The starting design was an antibody Fv that sat against a helix and the adjoining strand of EOG090X0K4K, a metazoan protein.

Target sequence: MATSSNDKPIESSIQAKLSREFAPEHLEILNESYMHNVPKGSETHFKVVVVSNKFENTSLVQRHRMVNELLQNELKTGVHALSIVAKTPSQWENSNKTVDKSPACKGGFGR

Starting design: VH: QVQLVQSGAEVKKPGASVKVSCKAFGYTFTKHHIHWVRQAPGQGLEWVGWIDPKFGITNYAQKFQGRVTMTRDTSISTAYMELSRLRSDDTAVYYCARQLGLRRGLDIWGQGTMVTVSS VL: DIQMTQSPSSVSASVGDRVTIACRASESVGNYLNWYQQRPGKAPQLLIYAASRLHSGVPSRFSGSGSGTDFTLTINSLQPEDFATYYCQQDTVLSSTFGGGTKLEIK

Here is the predicted structure of the unmutated complex.
């Protein structure tokens, strides 16, 4: 896991915020900017995978709201798109621990 | 019993480095962030930074960026803070403290480690 | 950095008094504000988190209030063991700052 650095300021901020806010069992932060027509090294498109007990007794919409509210500054200052996979530890275990279980843009109320 | 036990007092010369340890007992070390807070003699508390021991993610106060490194060894439930290029105004008691829960404050503190920097 | 200003820097009060200590943030910290008690020669102890929530084992005579930039700690019936220094701490997600402290002396 990357520590705070000037090379990836947005990724570092997202990582620190998710770590501090959710104390996750599993955390992945993927810069997907390269998949879009943006300069190399851009920090505009991210996928985050957060597995946390903080999501117990919450709906998928509530989880996405929690993450979006936490990352408001990043969304205002550079992040164009944020895909969120937010699961409880039991949901993560039941999913065979694979990536991209419910991207934010597809994971609405369809639980 | 839940406790944090820190390494003993250190005396250093200006320009040296110091590494303070903080060993956790009585709880799952990787489930709680560890904060470092210092207090110069007769002064208030000053936050230095935190480490997430599960992932090794750190965040430092701007004042210490570039001089402080926080690490951990999960096999022995121990967090470390190393401060480099010491100067006399780094003389302080250095505390480690456990973050109770998500944004729930610092509920368990180590006994403190006095670091004295003198020429 | 968010600056935290505590006032007063010291206060003298009698057993049984109601004491109020103020803490002001240079910008909004929501309710991410904690209070600590530090007795001479001891490490700090958590009193209140999230502006108003009492930490386990803390006597109910302690209370916290406020949000945004202005916060208070109140002790409603001062006891001899409350002689200590009190610190507020803003604890937004990426950073933390302590106030300068308020020394409470029992007169």

All structures and binding effects were computed rather than measured, and may be mistaken. Binder residues carry H: (heavy chain) or L: (light chain), target residues have no prefix, and numbering is sequential along each chain.

The interface centred on the helical residue R20. It formed a salt bridge with L:D91, hydrogen-bonded to H:Q99 and the backbone of L:V93, and lay against H:H33 and H:W50. Nearby, H:H33 and H:D52 hydrogen-bonded to S19, and H:R103 paired with E21. CDR-H2 reached across to the strand at E25, H26 and L27.

## Round 1: H:K54A and L:L94F

Together, H:K54A and L:L94F ranked far worse than the starting design. H:K54 had rested against E25, and L:L94 against A16 and K17, but the variant could not be placed reliably. Either shortening the lysine or enlarging the leucine could have been responsible.

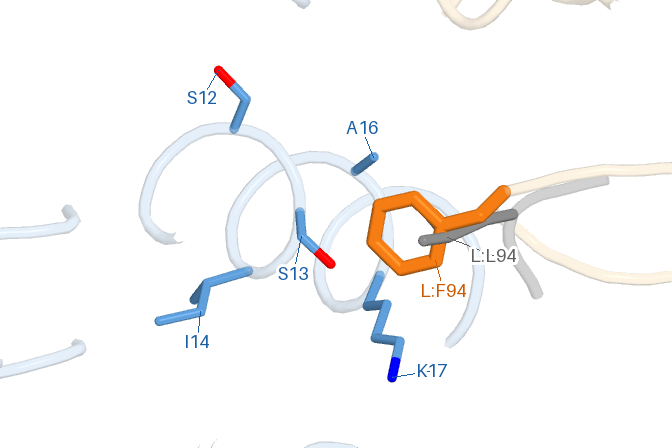
L:L94F laid onto the earlier pose near S13, A16 and K17, with the old side chain gray, the new one orange and target residues blue. Dashes in these pictures mark polar contacts in a single prediction; some don't hold up in repeat predictions, and the text doesn't count them.

## Round 2: L:D91S and L:L94W

With L:D91S and L:L94W, predicted affinity fell sharply. No dependable binding mode emerged. Serine removed the CDR-L3 charge that had paired with R20, while tryptophan may have crowded A16 and K17, but the two effects were not separable.

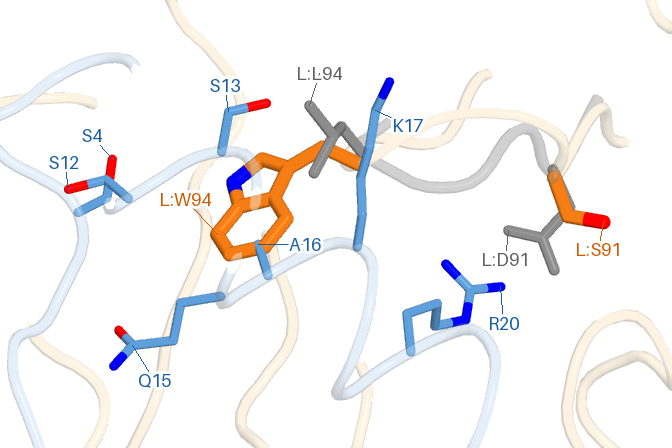
L:D91S and L:L94W superposed on the earlier pose, near A16, K17 and R20.

## Round 3: L:V93I and L:L94R

The pair L:V93I and L:L94R scored far below the start. L:V93 had fitted against K17, R20 and L70, and the variant's placement was uncertain. Isoleucine might have overfilled that space, or arginine might have been repelled by K17.

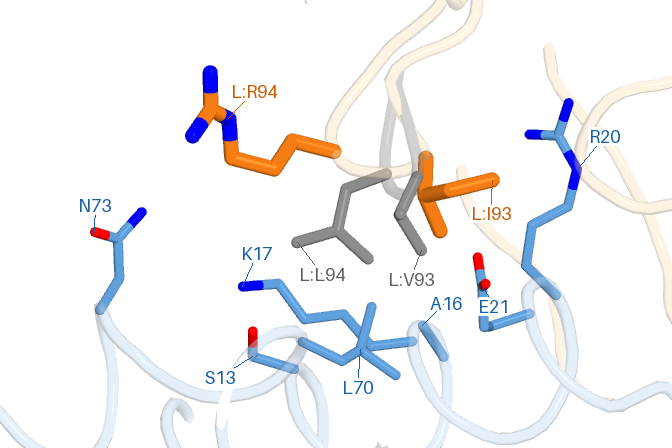
L:V93I and L:L94R overlaid on the earlier pose, with A16, K17, R20 and L70.

## Round 4: H:K31Y and H:T58A

Combining H:K31Y with H:T58A gave a much worse ranking. H:K31, in CDR-H1, had only grazed E25, and H:T58, in CDR-H2, had made no lasting contact. Such sparse contacts did not explain why the variant lacked a convincing pose.

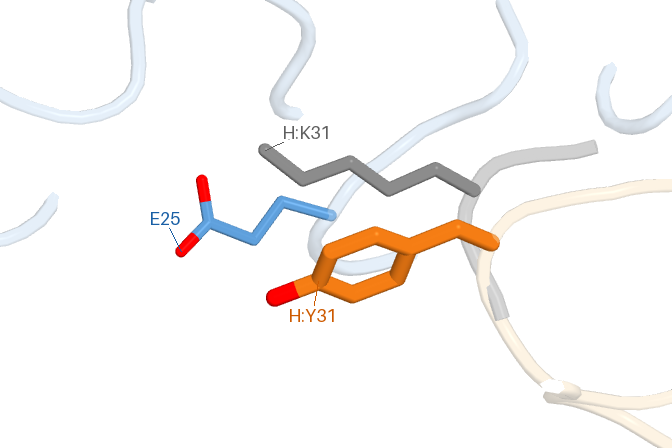
H:K31Y beside target E25.

## Round 5: H:K31R

On its own, H:K31R ranked worse than the start. Arginine kept the positive charge near E25, yet the complex was not modelled with confidence. Charge alone therefore seemed insufficient at this peripheral position.

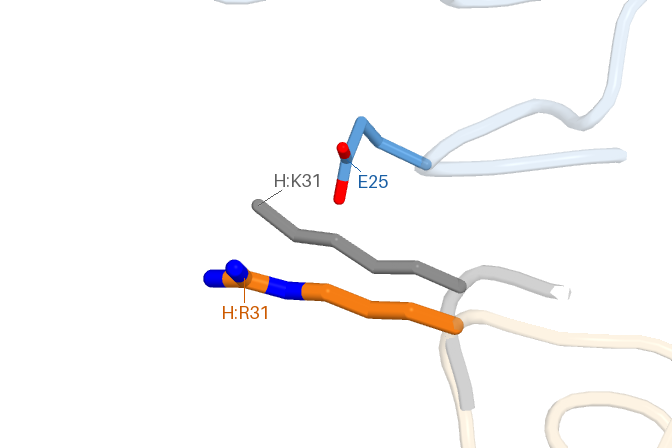
H:K31R shown with target E25.

## Round 6: L:D91W

Predicted affinity dropped steeply with L:D91W. A bulky neutral ring replaced the carboxylate that had bridged to R20, and no reliable pose remained. Since the small serine had also appeared in a losing variant, lost charge was a plausible common cause, although crowding may have contributed here.

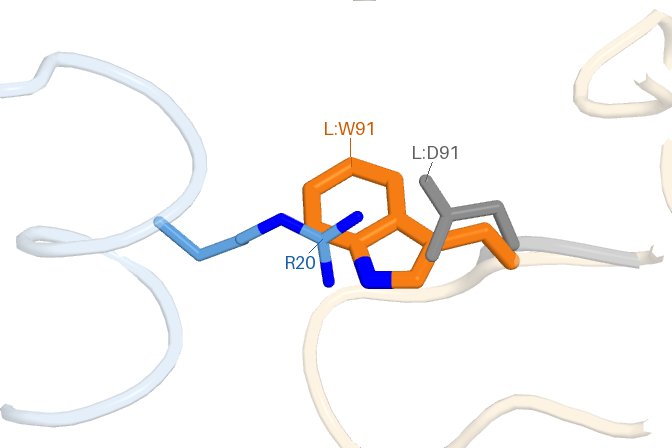
L:D91W placed on the earlier pose beside R20.

## Round 7: H:H35Y

The H:H35Y variant scored far below the start, which was still the running best. This CDR-H1 histidine had lightly brushed R20, whereas tyrosine left the binding mode unresolved. The larger ring may have disturbed the residues surrounding R20.

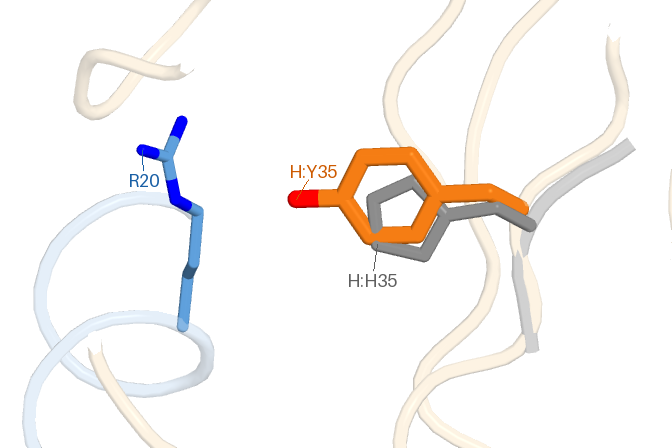
H:H35Y next to target R20.

## Round 8: H:N59Y

H:N59Y ranked better and became the running best. The CDR-H2 asparagine had made no consistent contact, but tyrosine just reached A16, while H:L102 lost its packing against F22 and A23. The ring may have helped cover the small nonpolar side chain of A16, though the contact was slight.

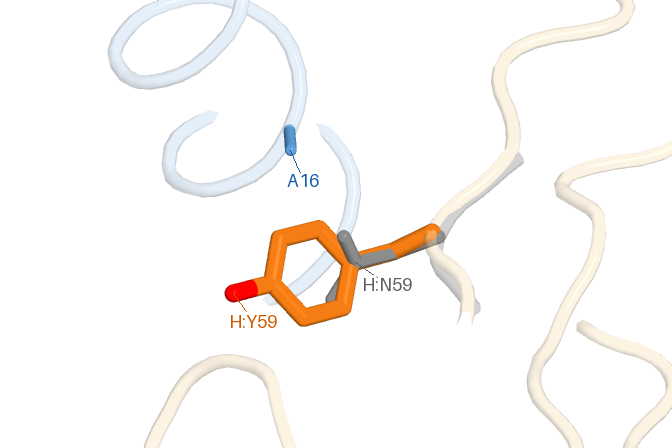
H:N59Y with target A16.

## Round 9: L:R53S

Adding L:R53S raised predicted affinity, and the edit was carried forward. Neither residue at this CDR-L2 position steadily touched the target. Elsewhere, H:L102 regained F22 and A23, and H:Q99 lost its packing against R20 while keeping the hydrogen bond. Less positive charge might have suited a site bearing K17 and R20, but the contacts offered no direct explanation.

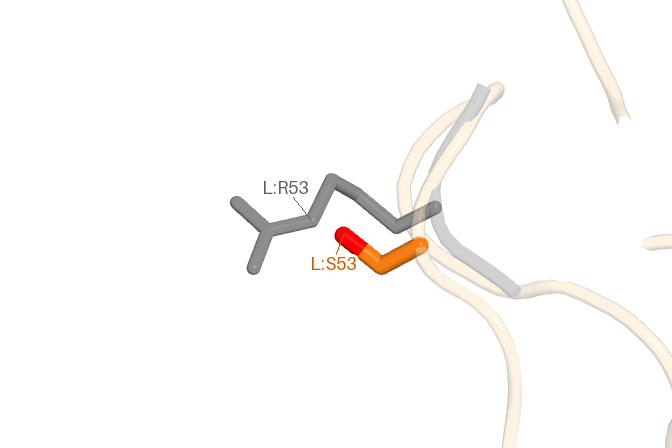
L:R53S, with no target residue near enough to draw.

## Round 10: H:F55R

H:F55R ranked far worse than the running best. The phenylalanine had lain across P24, H26 and L27, where a loop entered the strand; with arginine, no trustworthy pose was found. This largely nonpolar patch probably suited an aromatic ring better than a flexible, charged chain.

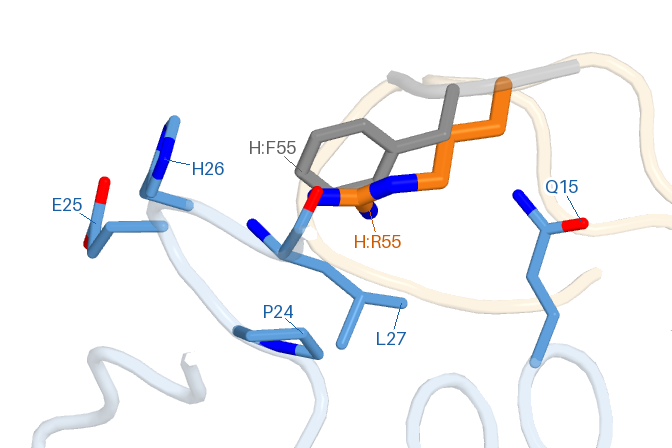
H:F55R among Q15, P24, E25, H26 and L27.

## Round 11: H:Q99E and H:L102G

Made together, H:Q99E and H:L102G scored above the running best, and both were kept. In CDR-H3, glutamate turned the hydrogen bond to R20 into a salt bridge. Glycine gave up the leucine's packing against E21, F22, A23 and target K54, retaining only a faint touch on that lysine, and H:R103 now leaned against R20. The new charge pair was an attractive explanation, but added loop flexibility could also have helped, and neither edit was tested alone.

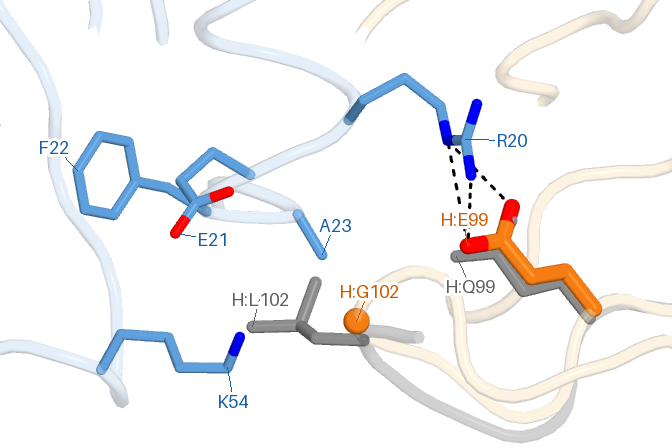
H:Q99E and H:L102G with target R20, E21, F22, A23 and K54.

## Round 12: H:R103K

H:R103K left the ranking essentially unchanged and was not adopted. Arginine had bridged to E21 while lying against the like-charged R20; lysine held no stable contact. The neighbouring H:R104 took over both the salt bridge and the proximity to R20, which probably compensated for the loss.

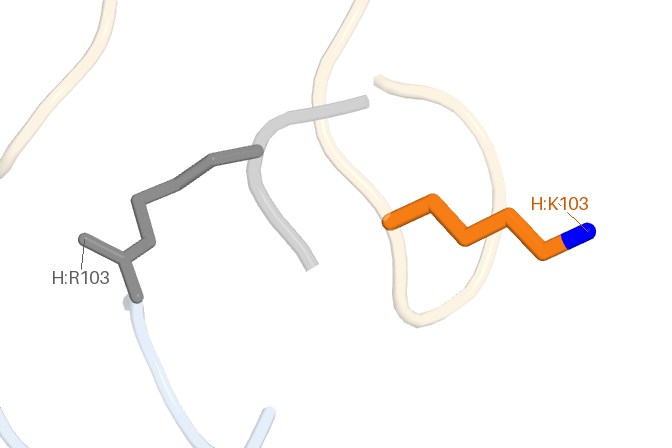
H:R103K, with the old binder laid onto the new pose and no target residue close enough to draw.

## Round 13: H:H33L

A large fall in predicted affinity followed H:H33L. Leucine preserved the packing against R20 but could not replace the histidine's hydrogen bond to S19. A new backbone hydrogen bond from L:L94 to R20 did not make up the difference, suggesting that the polar ring mattered.

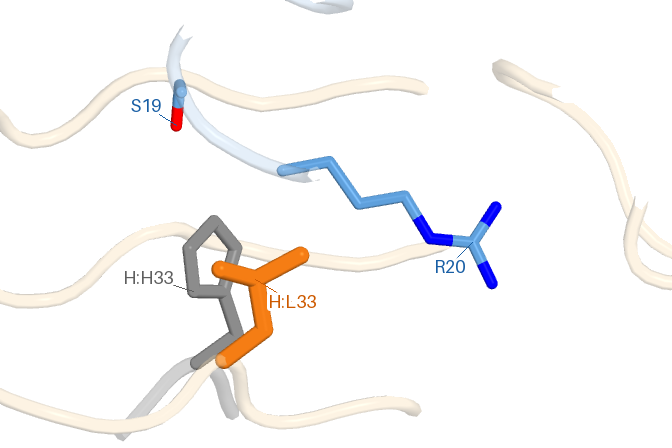
H:H33L beside S19 and R20.

## Round 14: H:W50Y

With H:W50Y, the design scored far below the running best. Tryptophan had spanned A16 and R20, whereas tyrosine retained only R20. L:L94 also lost A16, although H:H33 gained packing against S19. The broader indole was apparently needed to keep this face of the helix covered.

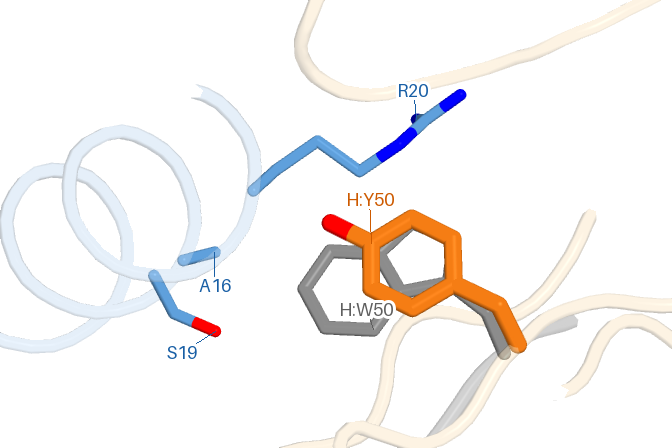
H:W50Y with A16, S19 and R20.

## Round 15: L:L94Q

L:L94Q ranked worse and was not retained. Glutamine stayed against K17 and gained a hydrogen bond to S13, but lost the packing against A16. The nonpolar contact seemed worth more than the polar one. Phenylalanine, tryptophan and arginine had appeared here only in losing pairs, consistent with a preference for a medium-sized aliphatic residue.

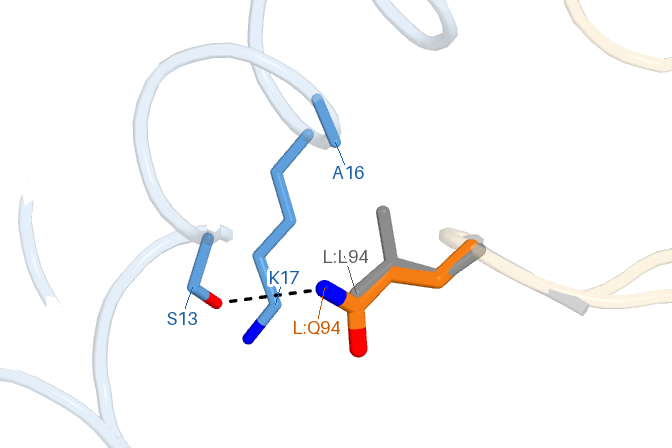
L:L94Q near S13, A16 and K17.

## The final design and the target's preferences

The best design overall came from round 11 and carried H:N59Y, H:Q99E, H:L102G and L:R53S. It ranked far better than the start, and its interface was predicted with confidence.

Final design: VH: QVQLVQSGAEVKKPGASVKVSCKAFGYTFTKHHIHWVRQAPGQGLEWVGWIDPKFGITYYAQKFQGRVTMTRDTSISTAYMELSRLRSDDTAVYYCARELGGRRGLDIWGQGTMVTVSS VL: DIQMTQSPSSVSASVGDRVTIACRASESVGNYLNWYQQRPGKAPQLLIYAASSLHSGVPSRFSGSGSGTDFTLTINSLQPEDFATYYCQQDTVLSSTFGGGTKLEIK

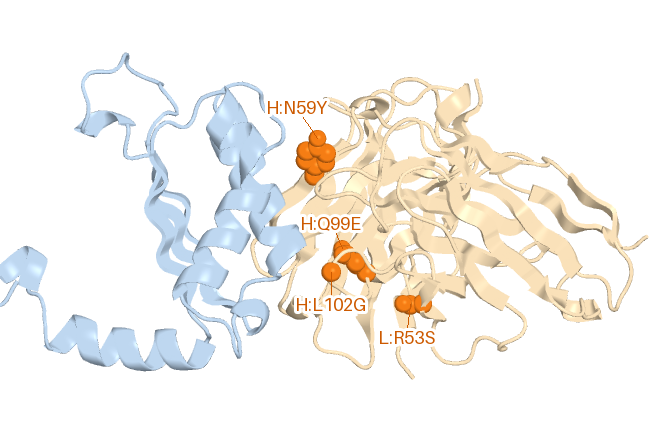
The whole final complex, with the target pale blue, the binder pale orange and side chains that differ from the start as orange spheres.

The predictions favored a binder that surrounded R20, with acidic side chains at L:91 and probably H:99, tryptophan at H:50, and the backbone of L:V93. They also favored hydrogen-bonding partners for S19, as at H:H33 and H:D52, and a CDR-H3 arginine within reach of E21. Nonpolar contacts completed the site: leucine at L:94 over A16 and K17, valine at L:93 against K17 and L70, isoleucine at H:57 against Q15 and S19, and phenylalanine at H:55 on the strand.

Predicted gains also came from the periphery, with tyrosine at H:59 and serine at L:53, and a large side chain at H:102 appeared dispensable alongside H:E99. The predictions disfavored losing the acid at L:91 or the hydrogen bond from H:33, uncovering A16, placing arginine at H:55, and enlarging H:31 or H:35.